# A minibinder against a hydrogenase maturation protease

The surface covered by the binder is a patch of short helices and flanking loops on a hydrogenase maturation protease from Synergistota. Leucines, an isoleucine and a proline give it a nonpolar character, interrupted by a glutamate and an aspartate. The 64-residue binder meets it with a four-stranded sheet. All structures and binding outcomes here come from computation, not from measurement.

Target sequence: MLRPLPLLLDPCCGENASPPGDIRSRREPEGRDKELTDRRASFFIFGYGNPFRQDDGAGHHLATLLARDLEKAGKRTRLWLGHQLLPEAALGIEPDDILLFVDASLEEYDHGFALERVRPDAGSNHGLNIHSFGPSWFLTLLGDLGTGFGDAWVLSITGRSFDFGEGLSDECRRRSELARTAFREKFC

Starting binder: MKIKSDKDIDVEALLESDNYYELIRKGVTRYLFKLFDKENGTFIYIIAEEDENGEVRIIRVYTN

This is the structural model for those sequences.
Amino acid sequence: MLRPLPLLLDPCCGENASPPGDIRSRREPEGRDKELTDRRASFFIFGYGNPFRQDDGAGHHLATLLARDLEKAGKRTRLWLGHQLLPEAALGIEPDDILLFVDASLEEYDHGFALERVRPDAGSNHGLNIHSFGPSWFLTLLGDLGTGFGDAWVLSITGRSFDFGEGLSDECRRRSELARTAFREKFC
Amino acid sequence: MKIKSDKDIDVEALLESDNYYELIRKGVTRYLFKLFDKENGTFIYIIAEEDENGEVRIIRVYTN
């Protein structure tokens, strides 16, 4: 079942539709500073995995928290949650977006997580036979769609517990908090 | 339905369906079609592009 983008991903315009029809004779025109403020970095976060398989829910969990952190920092933020990256997730991406892919990994990292830049699969000119693939595949798809983006990052959290059940193991929860702190220091 | 190459795909039939997304970037119109392959029980994604003459051509087919 595909989920539509959550309301939390709804772009907040930052202003209501229209104020009441007041007469304003003294109002100064907005300066360029107000327009530049509206051009703050825009993030699109993709959290994926199966939240009913313990640590495989880390992508959903952490992506949700990072979206809240970015919103608190005044960043325009959209969030996509799913079981895996699918082409439909690309439909809302805009040219200046910073893309963040968040999921669980079996890899061991020094602090239980890695935050790394990701690029399209270089040198690939062929059609892709796609099963279930990571962010580099997804960025290649963006190229096929003619969709630009500003930058792209993958945040991987070491997971170890994948039995049926909701909730992260204590270790994965701790790793997620370390990753969250590192992310805020870099982007907030 | 079996899709092995671009020749197996009727783009005009796909455009008549409501099961696609349209994207316009820098004046270029592209389509994302999502099809259910009943034979394999999987989804197939097709990206197509409209040229300057209005003809729609398949760019990429993603299969399992």

At the outset, the binder's first three strands lie across target Pro87, Glu88, Leu91, Asp144 and Leu145. Its fourth strand also reaches Asp144 and forms a backbone hydrogen bond with target Ile130. Each round mutates the reference, meaning the best design so far, and is compared with it.

## Round 1: R60S

R60S is predicted to render the binder no more or less sticky toward the target. Binder Arg60, on strand 4, rests against target Asp144 and forms a salt bridge with it. Serine hydrogen-bonds to the same carboxylate, and the binder settles differently. A neutral donor apparently can stand in for the charge here. The reference keeps arginine.

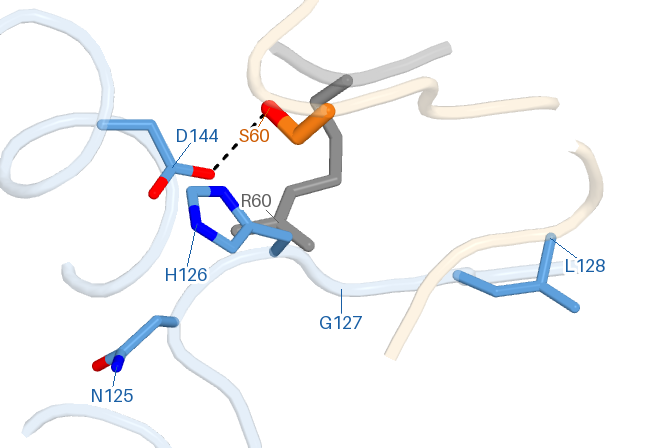
R60S near target His126, Leu128 and Asp144, with the old side chain gray, the new one orange and target residues blue. In every panel, a dashed line is a polar contact in that particular model; only those that persist from model to model count as bonds in the text.

## Round 2: L23Y+L32A+Y45R

The sequence containing L23Y+L32A+Y45R is predicted to bind far more loosely and is set aside. In the reference, binder Leu23 on strand 1 touches target Leu91 and Leu145, and Leu32 on strand 2 touches target Pro87. Binder Tyr45, on strand 3, covers that proline and hydrogen-bonds to target Glu88. The variant has no reliable placement. Disturbing so much nonpolar contact is a plausible cause, but no single mutation can be blamed.

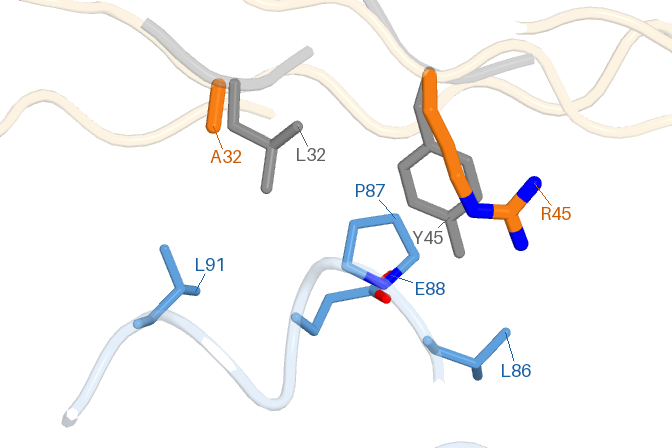
Y45R and L32A, laid onto the earlier design's pose, near target Leu86, Pro87, Glu88 and Leu91.

## Round 3: L23F+R60L

Mutant L23F+R60L shows greatly diminished predicted binding, and the reference stands. The model cannot position this binder with confidence. Phenylalanine may fit poorly where binder Leu23 meets target Leu91 and Leu145. Leucine at binder position 60, unlike arginine or serine, has no side-chain donor for target Asp144. Either change could be responsible.

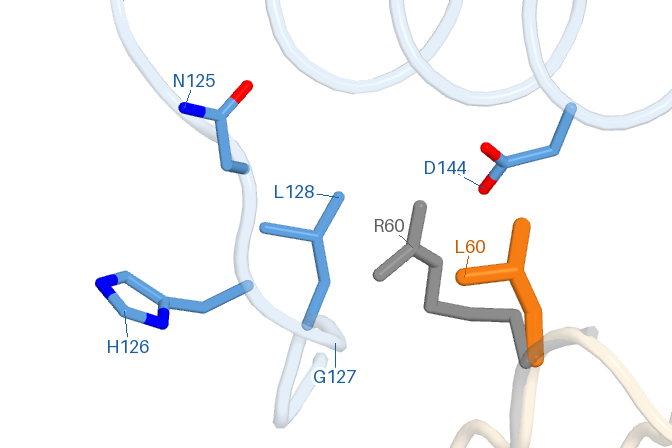
R60L, laid onto the earlier design's pose, near target His126, Leu128 and Asp144.

## Round 4: R30Y+L35S+F36Y

For the binder carrying R30Y+L35S+F36Y, predicted association is favored over the reference, and all three strand 2 mutations carry forward. Binder Arg30 touches only target Leu145, whereas Tyr30 spreads across Asp144, Leu145 and Gly146. Binder positions 35 and 36 have no persistent contact before or after. As the binder repositions, its Lys34 stops resting against target Glu88 but keeps the salt bridge. A flat ring covering the end of the target helix is the likeliest source of the gain, though it is not tested alone.

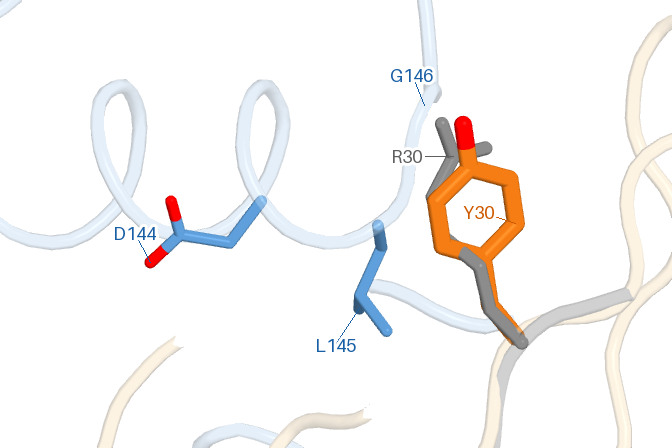
R30Y beside target Asp144, Leu145 and Gly146, with the old binder laid onto the new pose.

## Round 5: I47Y+T63E

I47Y+T63E is predicted to render the binder far less sticky, and neither mutation is kept. Binder Ile47, on strand 3, nestles against target Leu141, Asp144 and Leu145, while binder Thr63, on strand 4, only grazes target Phe133. No dependable arrangement emerges for the variant. Tyrosine may crowd a space suited to a small branched residue, or glutamate may bring charge too near a nonpolar surface.

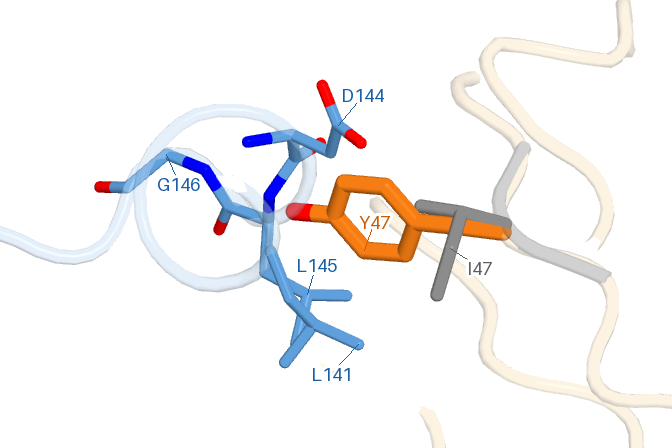
I47Y, laid onto the earlier design's pose, near target Leu141, Asp144, Leu145 and Gly146.

## Round 6: E22I+Y62F

The sequence containing E22I+Y62F is expected to bind far more loosely and is dropped. Binder Glu22, on strand 1, merely brushes target Ile23. Binder Tyr62, on strand 4, lies against target Trp137 and Leu141 and hydrogen-bonds to Asp144. The variant's placement is uncertain. Phenylalanine keeps the ring but lacks the hydroxyl, making that lost bond the natural suspect, although E22I may contribute.

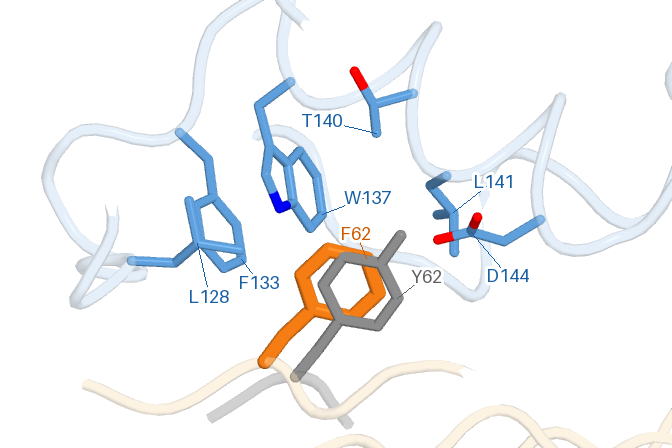
Y62F among target Phe133, Trp137, Leu141 and Asp144.

## Round 7: K34F

Mutant K34F has diminished predicted binding, so lysine stays. Binder Lys34 forms a salt bridge from strand 2 to target Glu88, whereas phenylalanine finds no lasting partner. Binder Tyr62 also loses touch with target Trp137. The position appears to be valuable for its charge, which nonpolar bulk does not replace.

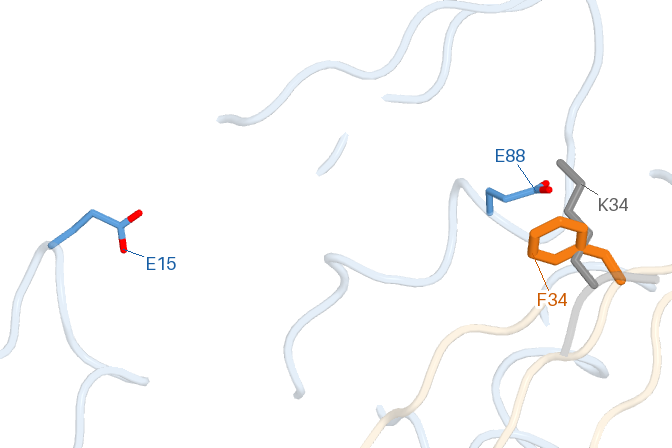
K34F with target Glu15 and Glu88.

## Round 8: Y31E

For the binder carrying Y31E, predicted association is strongly disfavored, and the reference is unchanged. Binder Tyr31, on strand 2, has only a glancing contact with target Leu145, yet with glutamate the complex cannot be modelled confidently. The contacts do not explain so large an effect. The ring may support the binder's own fold.

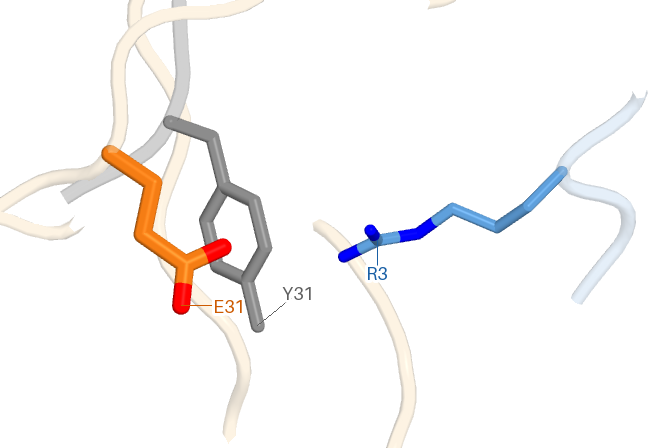
Y31E with target Arg3.

## Round 9: Y30W

Y30W is predicted to render the binder much less sticky and is not retained. Binder Tyr30 covers target Asp144, Leu145 and Gly146, but the tryptophan variant finds no convincing placement. Aromatic character alone seems insufficient: the wider indole may not fit, or the tyrosine hydroxyl may matter.

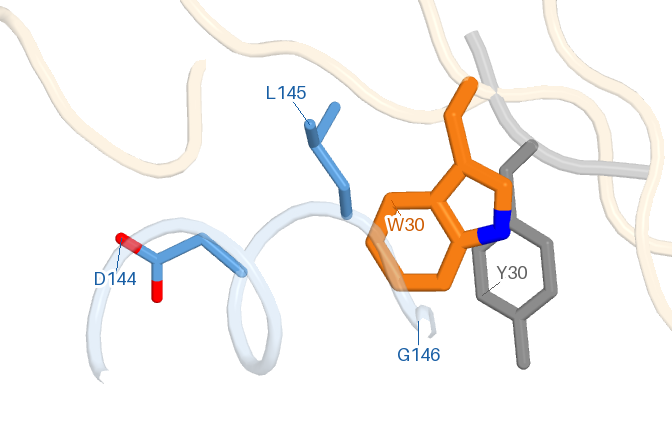
Y30W beside target Asp144, Leu145 and Gly146.

## Round 10: I47T

The sequence containing I47T is predicted to bind more tightly and becomes the reference. At binder position 47, threonine preserves isoleucine's contacts with target Leu141, Asp144 and Leu145 and adds a hydrogen bond to Asp144. The binder adjusts its seat, and its Arg60 now touches target Thr140. Threonine probably suits this mixed surface because one branch is a methyl for the leucines and the other a hydroxyl for the carboxylate.

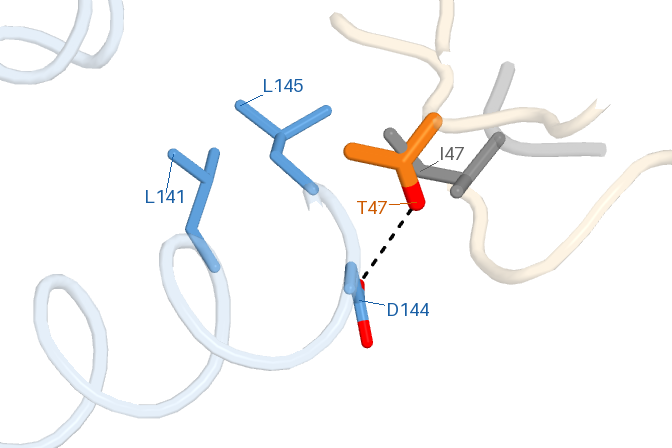
I47T against target Leu141, Asp144 and Leu145.

## Round 11: R25H

Mutant R25H shows diminished binding in the model, so arginine remains. Binder Arg25, on strand 1, lies against target Gly146. Histidine keeps that contact and also touches and hydrogen-bonds to target Thr147. However, the binder moves, and its Leu23 parts from target Leu145. A new polar contact at the rim seems not to repay the loss of a nonpolar one further in.

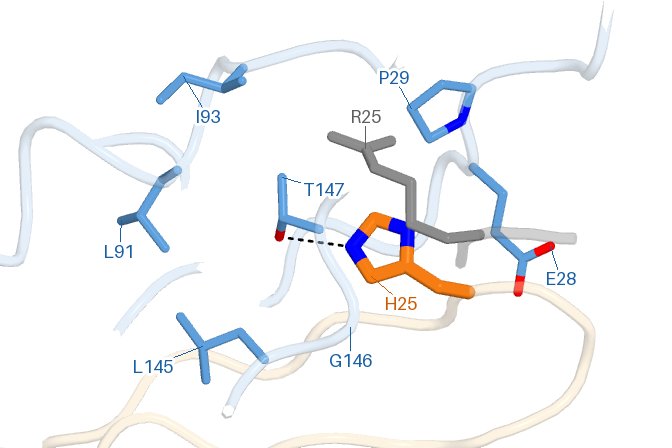
R25H near target Leu91, Leu145, Gly146 and Thr147.

## Round 12: V11I+N64I

For the binder carrying V11I+N64I, computed association is favored over the reference, and both mutations carry forward. Position 11, in the binder's helix, stays clear of any regular target contact. At the end of strand 4, binder Asn64 touches and hydrogen-bonds to target His131. Isoleucine instead meets target Pro87 and Phe133, with the binder resettling. Burying these nonpolar rings plausibly outweighs the lost hydrogen bond, although an indirect effect of V11I cannot be excluded.

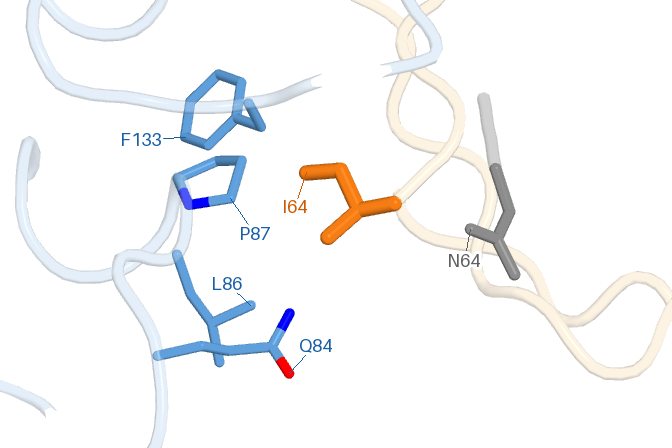
N64I near target Gln84, Leu86, Pro87 and Phe133, with the old binder laid onto the new pose.

## Round 13: K2R

K2R is predicted to leave the binder about as sticky as before, and the reference keeps lysine. Binder position 2 lies in a loop where neither side chain consistently reaches the target. Exchanging one positive residue for another there would be expected to matter little.

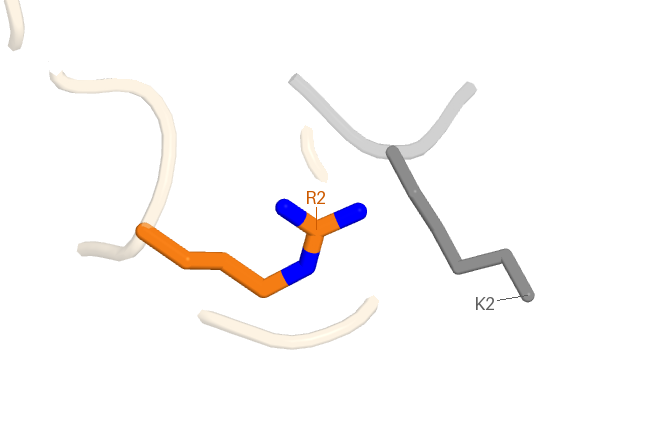
K2R, with the old binder laid onto the new pose and no target residue close enough to draw.

## Round 14: L23H+L32G

The sequence containing L23H+L32G is predicted to bind far more loosely and is discarded. Binder His23 gives up leucine's nonpolar contacts with target Leu91 and Leu145, instead hydrogen-bonding to the Leu145 backbone and touching Gly146. Binder Gly32 loses target Pro87 and only skims Leu145.

The displaced binder makes new contacts through Tyr21, Arg25 and Tyr45, with target Leu145, Gly146 and Leu141 respectively. But its Tyr21 leaves target Glu88, its Tyr45 loses the hydrogen bond to that glutamate, and its Tyr30 leaves target Asp144. The two leucines may together hold the sheet in register.

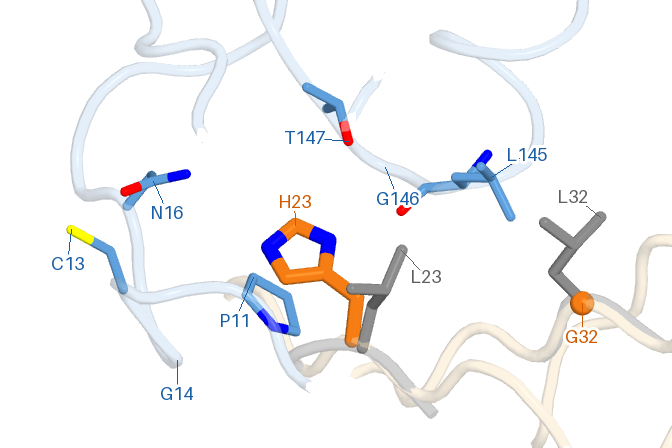
L23H and L32G near target Leu145, Gly146 and Thr147, with the old binder laid onto the new pose.

## Round 15: Y21R+Y31F

Mutant Y21R+Y31F has roughly preserved predicted binding and does not displace the reference. On strand 1, binder Tyr21 touches target Glu88 and Leu91. Arginine keeps only Leu91 and, despite its charge, forms no salt bridge with the glutamate. Binder Phe31 grazes target Leu145 just as tyrosine does. Read alongside Y31E, this suggests that position 31 can spare its hydroxyl but not trade its ring for a carboxylate.

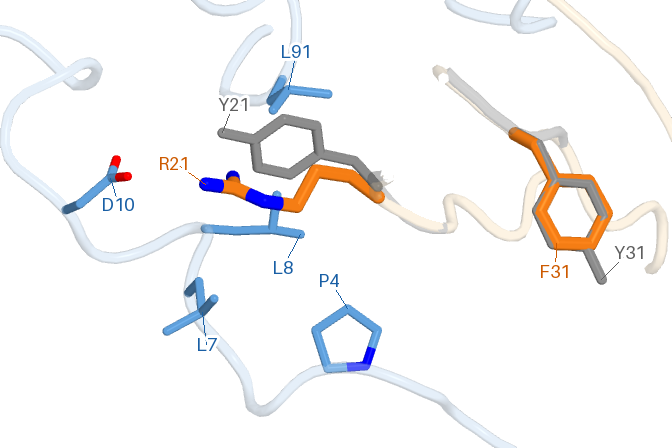
Y21R and Y31F near target Leu7, Leu8 and Leu91, with the old binder laid onto the new pose.

## What this target wants from a binder

The best design is that of round 12, carrying V11I+R30Y+L35S+F36Y+I47T+N64I. It is predicted to bind far better than the starting binder, and its interface is modelled with confidence.

Final binder: MKIKSDKDIDIEALLESDNYYELIRKGVTYYLFKSYDKENGTFIYITAEEDENGEVRIIRVYTI

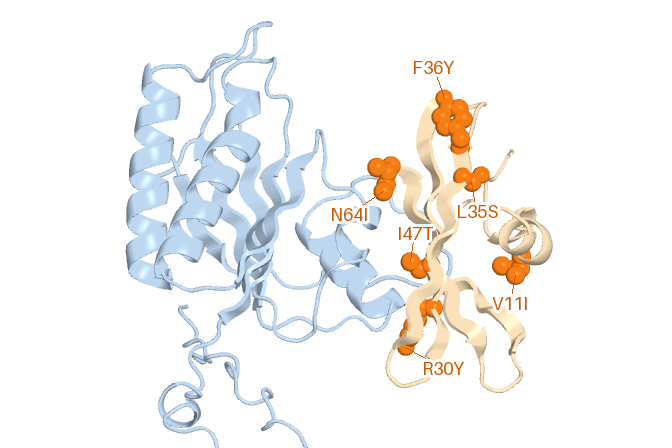
The final complex, with the target pale blue, the binder pale orange and side chains that differ from the start as orange spheres.

The predictions favor a sheet that covers the nonpolar patch while giving both acids partners. Target Asp144 is served by binder Thr47, Tyr62 and Arg60, with serine an acceptable donor at 60. Target Glu88 is served by the charge of binder Lys34 and the hydrogen bond from Tyr45. Along the edge, binder Val61 and Thr63 pair backbone to backbone with target Ile130.

For nonpolar coverage, the favored designs have leucine at binder position 23 against target Leu91 and Leu145, leucine at 32 against Pro87, tyrosine at 30 over Asp144 to Gly146, and isoleucine at 64 against Pro87 and Phe133. Binder positions 2 and 21 appear more forgiving.

The predictions disfavor histidine at binder position 25, tryptophan at 30, glutamate at 31 and phenylalanine at 34. They also caution against replacing binder Leu23, Leu32 or Tyr45, enlarging residue 47, or removing the donors at 60 and 62, although that evidence comes only from combined mutations.